Changing a minibinder against a Streptomycetaceae permease

The target is a permease from Streptomycetaceae, possibly just one domain of it: MEDPGPRAVYLLFSEPTRPFGDDPTLDFLVKARGQWVAIETLVRTWDGDGLDTFLSSLAEDFRGWEGSRAWRSLERDLTLSAEHRPGGYVQVTWGIHDRPPSEEWHFETTTVHAAGEEMRNLAAEFRTFLTSTVE

The starting design is this minibinder: GISIYEYKDGSIEIIFDLGGGESARLYLNGNLKPLTVEENIQKIFQYIKQLIQVVKNAKNPDIETKKEIIRLAFTIVRYYESLIKAIKEKLKQ

Every structure and every verdict on binding here comes from computation, with nothing measured.

What happens when the starting design takes S23N, F74H and Y79A? Predicted binding is essentially unchanged, and the starting design remains the template, the best design so far. On the binder's third strand, N23 loses the backbone hydrogen bonds to target T109 and T110. On its second helix, H74 gives up F74's contacts with target F20 and L74 but hydrogen-bonds to E75, while A79 reaches only target P101. New contacts elsewhere may offset the losses.

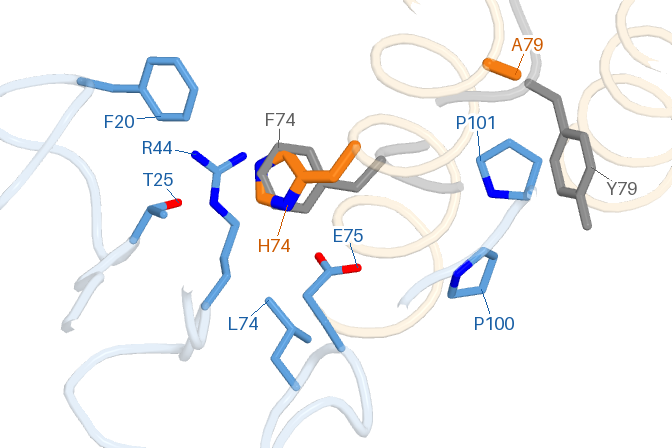
F74H and Y79A near target F20, R44, L74, E75, P100 and P101, with old side chains gray, new ones orange and target residues blue. The close-ups each come from a single predicted structure, whose polar contacts are dashed; the description keeps to bonds found in a majority of the models.

How do L32F and R71Y fare? The pair is predicted to be tolerated, with no real gain, so the template stays. Binder loop position 32 touches target E104 either way. Y71 lies against target L74, E75 and R76 as the arginine does, without putting a positive charge beside R76, and binder E68 gains a salt bridge to that residue. The better charge match brings no evident benefit.

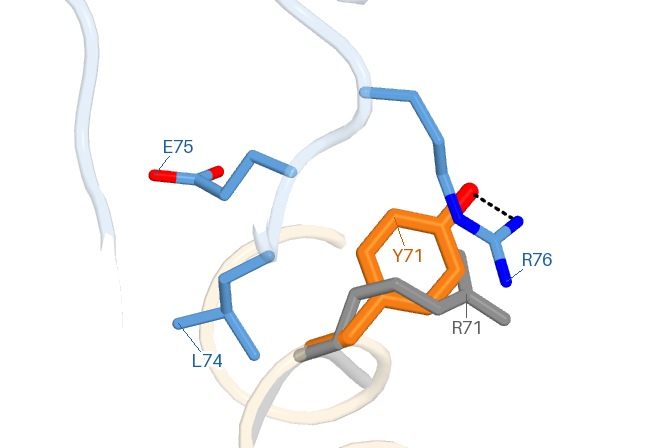
R71Y beside target L74, E75 and R76.

What about I70L and T75L, both on the second helix? This candidate is expected to be a stronger binder and becomes the template. Binder L70 keeps isoleucine's contact with target W46 and adds L74. Where the binder's T75 has no lasting partner, L75 meets target P100, and binder K66 also settles against W46. Covering more nonpolar surface probably helps, though neither leucine can be credited separately.

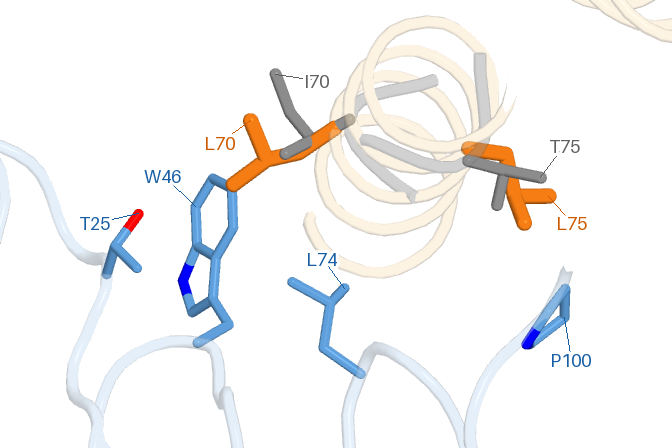
I70L and T75L with target W46, L74 and P100.

What do F16E, S23E and R78K do together? They are predicted to strengthen binding, and all three enter the template. On the binder's second strand, E16 loses phenylalanine's contact with target V37 but stays against W36 and hydrogen-bonds to it, a pairing that suits tryptophan's ring NH. Binder E23 preserves the backbone bonds to target T109 and T110. K78 retains the salt bridge to target E75 and, though still near R99, no longer sits close to the positive R44.

Binder I14 also gains contact with target W36, and binder E22 with V112. The added hydrogen bonding and eased repulsion are both plausible contributors.

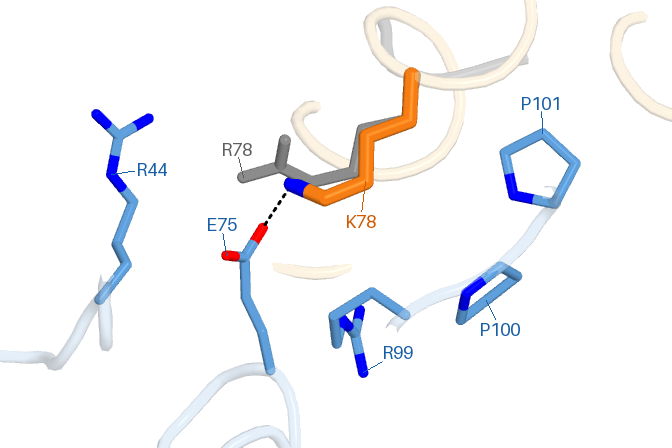
R78K among target R44, E75 and R99.

Where do D17W and R25I lead? Predicted binding is sharply reduced, and both are dropped. Binder position 17 has no consistent target contact before or after, and I25 keeps the backbone pairing with target E108. Yet the binder shifts, and its I2 and I14 contacts and E16 hydrogen bond with target W36 disappear. The local contacts do not explain why trading these two charged strand residues for hydrophobic ones moves it.

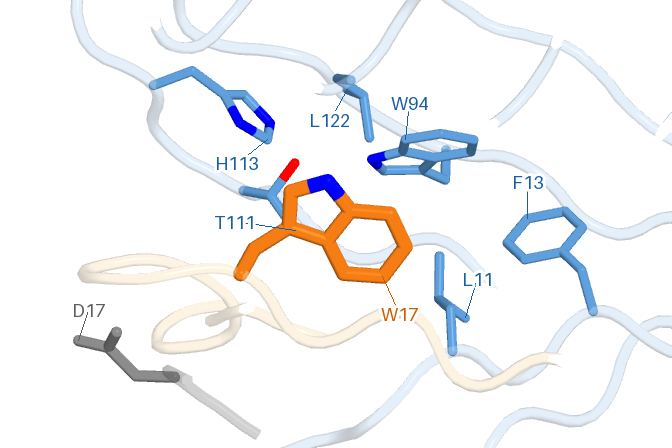
D17W, with the old binder laid onto the new pose and target L11, F13, W94, T111, H113 and L122 drawn.

How does the template respond to E16S, L26K and K67R? The combination is computed to be highly unfavorable and is set aside. The binder adopts a different pose, with S16 bonding to target E125 instead of W36. Binder L26 nestles among target W36, I39 and F107, whereas K26 finds no stable partner. R67 likewise loses lysine's contacts with target W46 and L74 and its salt bridge to D49. A charge at the nonpolar site of position 26 is a likely culprit, but it is not tested alone.

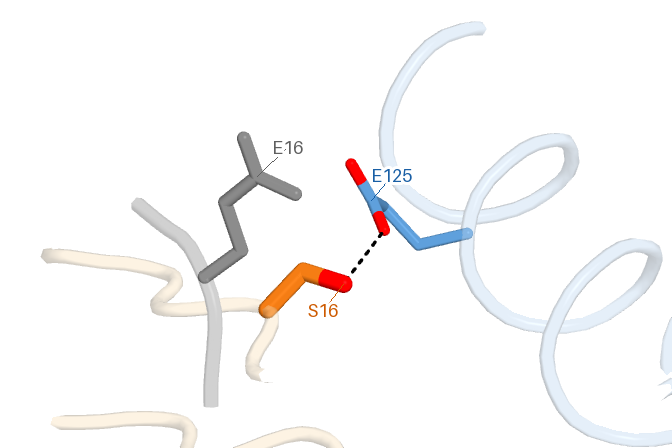
E16S and target E125, with the old binder laid onto the new pose.

What follows from I14L, L26V and Y27R? Predicted binding holds about level, leaving the template as it is. Binder L14 still touches target W36. The shorter V26 keeps target W36 and F107 but not I39, and binder I2 slips away from W36. R27 loses tyrosine's packing against target H106 while maintaining the backbone pairing, which may be the more important interaction there.

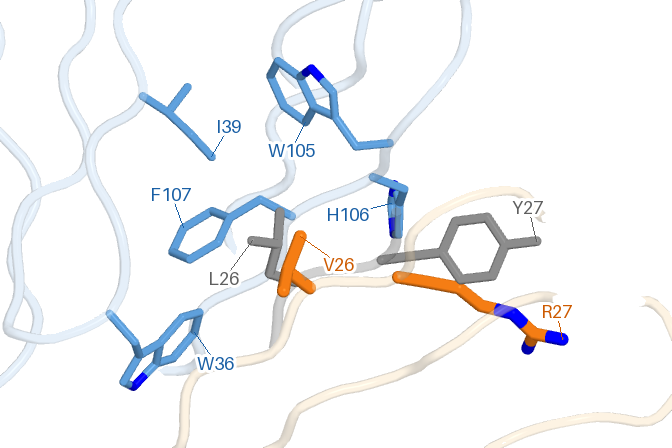
L26V and Y27R near target W36, I39, H106 and F107.

And if L26V is paired with I2V? This candidate is expected to be a far weaker binder and is discarded. It cannot be placed reliably on the target. In the template, binder I2 and L26 both touch target W36, so shortening both may leave that ring poorly covered. However, the previous candidate carries V26 and loses the I2 contact at no apparent cost, so contacts alone do not account for the drop.

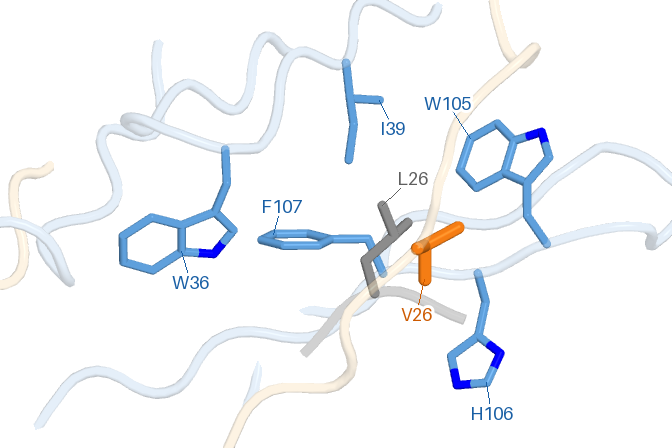
L26V beside target W36, I39 and F107.

What is the effect of E16I with R25P? They are predicted to be very damaging, with no dependable pose, and neither is kept. Isoleucine cannot make binder E16's side-chain hydrogen bond to target W36. Proline lacks a backbone NH and fits poorly within a strand, so it probably disrupts the pairing of binder position 25 with target E108.

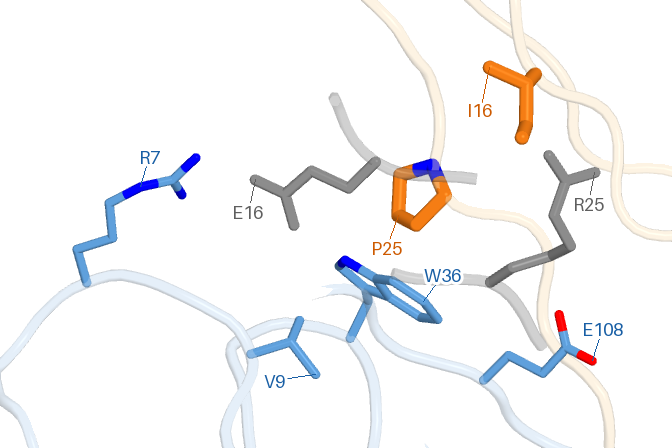
E16I and R25P laid onto the earlier design's pose, near target R7, V9, W36 and E108.

How about E16T, Y27S and F74R? The trio is predicted to weaken binding greatly and is not adopted. No convincing complex emerges. In the template, binder E16 meets target W36, Y27 rests on H106, and F74 lies among target F20, R44, L74 and E75. Threonine and serine have less reach, and arginine would bring positive charge close to R44. Any of these could contribute.

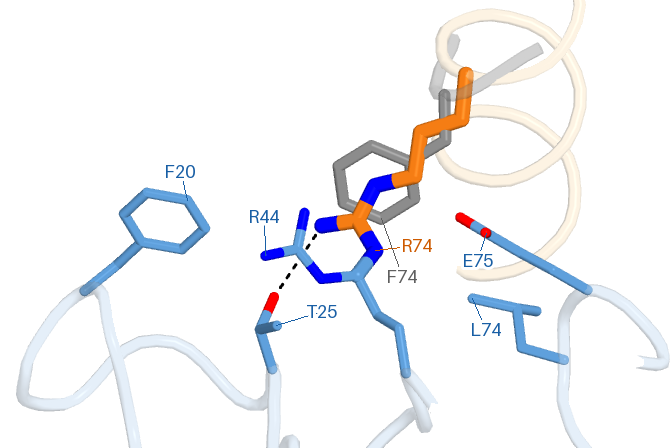
F74R among target F20, R44, L74 and E75.

What comes of L18F and G21D? Predicted binding falls steeply, the pose becomes uncertain, and the template stands. Binder L18 only grazes target R7, A8, V9 and T109, but that need not mean a ring will fit. Binder G21 sits in a loop whose backbone hydrogen-bonds to target Q91, and aspartate may resist a shape that glycine adopts easily.

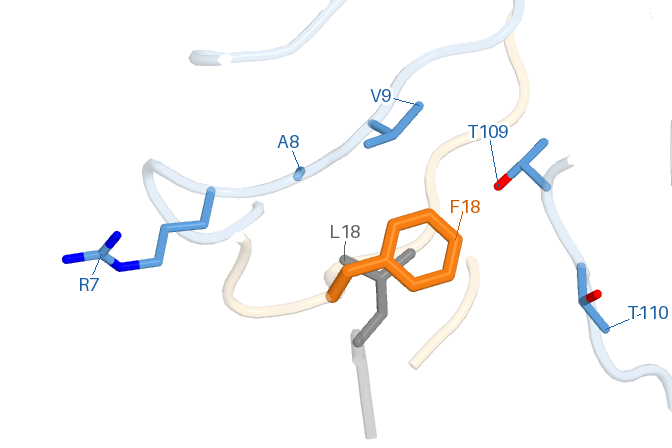
L18F near target R7, A8, V9 and T109.

What if D17Q and R71Q go in together? They are computed to be strongly unfavorable, leaving the binder without a trustworthy placement, and are rejected. Binder D17 has no regular target partner. R71 touches target L74 and lies near the like-charged R76, and tyrosine is tolerated in its place in an earlier candidate. The contacts offer little explanation. Both candidates that replace D17 fare badly, which hints at a role within the binder itself.

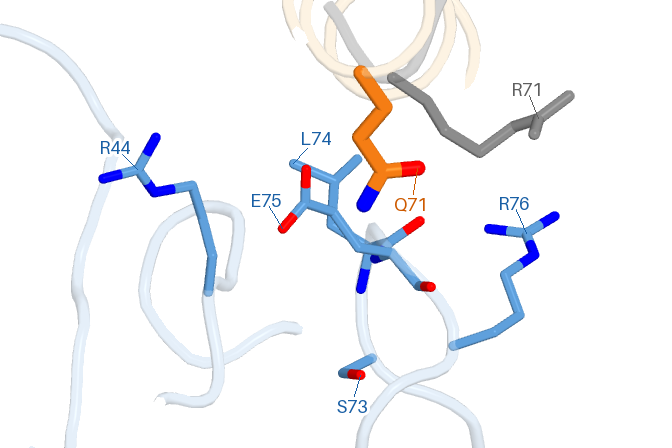
R71Q laid onto the earlier design's pose, near target L74, E75 and R76.

How do A24L and L70S turn out? A much weaker binder is expected, with no well-defined pose, so the template is retained. Binder A24 fits against target V9, W36 and F107, where leucine may be too bulky. Serine at binder position 70 is small and polar, and would probably forfeit leucine's hydrophobic contact with target W46 and L74.

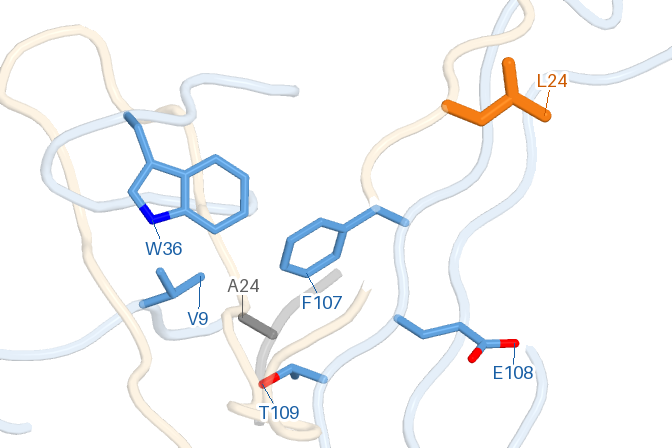
A24L laid onto the earlier design's pose, among target V9, W36 and F107.

What do Y27F and L32A bring? They are predicted to be advantageous, and this candidate is the new template. Binder F27 keeps both the backbone pairing and the packing with target H106, so tyrosine's hydroxyl seems dispensable. A32 still touches target E104 but no longer S102. Having less hydrophobic bulk beside this polar loop might help, although phenylalanine is tolerated there earlier and no new contact explains the gain.

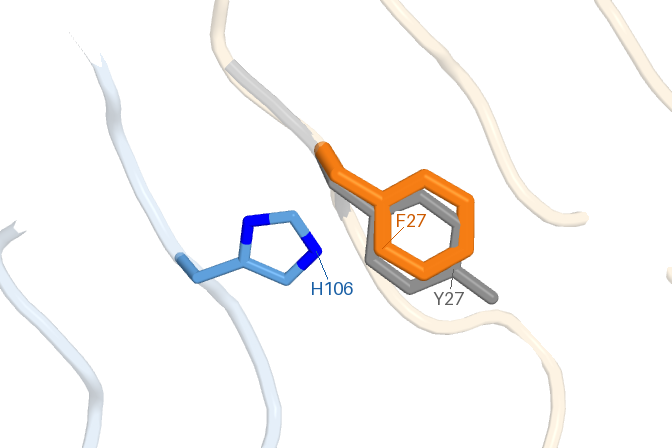
Y27F beside target H106.

What is the result of E16K, K78L and S82G? Predicted binding is reduced, and the changes are left behind. Binder K16 still lies against target W36 but makes no hydrogen bond to it. L78 gives up the salt bridge to target E75 and only brushes it and the R99 to P101 loop, while G82 all but loses target P101. These losses seem to outweigh the removal of a positive charge near R99.

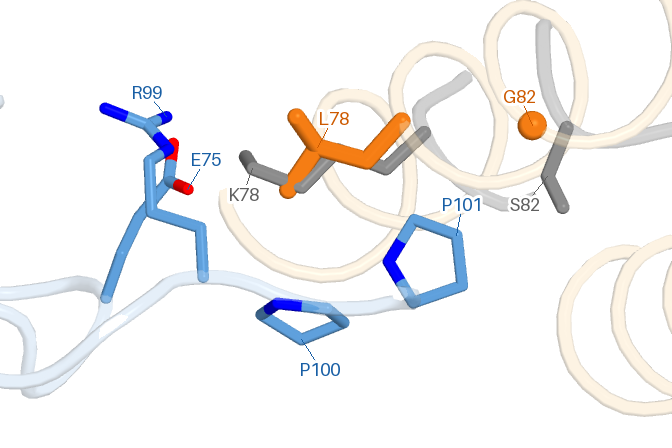
K78L and S82G near target E75, R99, P100 and P101.

And E16D with F74Q and Y79G? This set is predicted to be severely damaging, gives no credible pose and is not kept. Binder D16 has glutamate's charge but may be too short to bond to target W36. Q74 removes the ring beside target F20 and L74, and G79 removes the one against P100 and P101 while probably loosening the helix. Histidine and alanine are tolerated at these two positions in the starting design, so losing F74 and Y79 is unlikely to be the whole story.

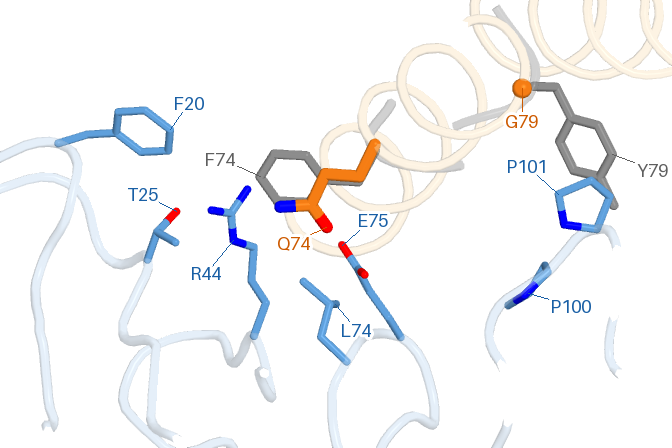
F74Q and Y79G near target F20, R44, L74, E75, P100 and P101.

The best design overall carries F16E, S23E, Y27F, L32A, I70L, T75L and R78K. It has a confidently modelled interface and is expected to be a far stronger binder than the starting design: GISIYEYKDGSIEIIEDLGGGEEARLFLNGNAKPLTVEENIQKIFQYIKQLIQVVKNAKNPDIETKKEILRLAFLIVKYYESLIKAIKEKLKQ

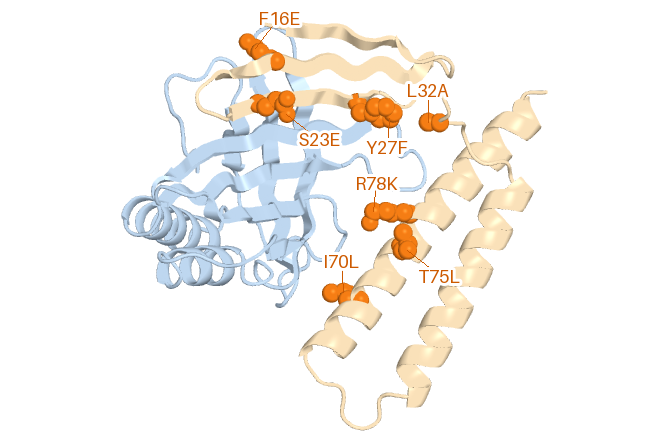
The whole final complex, with the target pale blue, the binder pale orange and side chains that differ from the start as orange spheres.

What does this target want from a binder? The predictions favor a strand that pairs with the target's backbone from E104 to T110, through binder positions 23, 25, 27 and 29. Around target W36 and F107, they favor nonpolar side chains at binder positions 2, 14 and 26, a small alanine at 24, and a glutamate at 16 that can hydrogen-bond to W36. Phenylalanine at 27 with alanine at 32 also does well.

On the binder's second helix, they favor leucines at 70 and 75 against target W46, L74 and P100, and a ring at 74 near target F20 and R44. Lysines at binder positions 67 and 78 supply salt bridges to target D49 and E75.

The predictions argue against proline in the pairing strand, charge at binder position 26, extra bulk at 18 or 24, a small polar residue at 70, and replacing E16, D17 or G21. Every candidate combines changes, so these preferences are inferences from groups, and none is established for a single residue.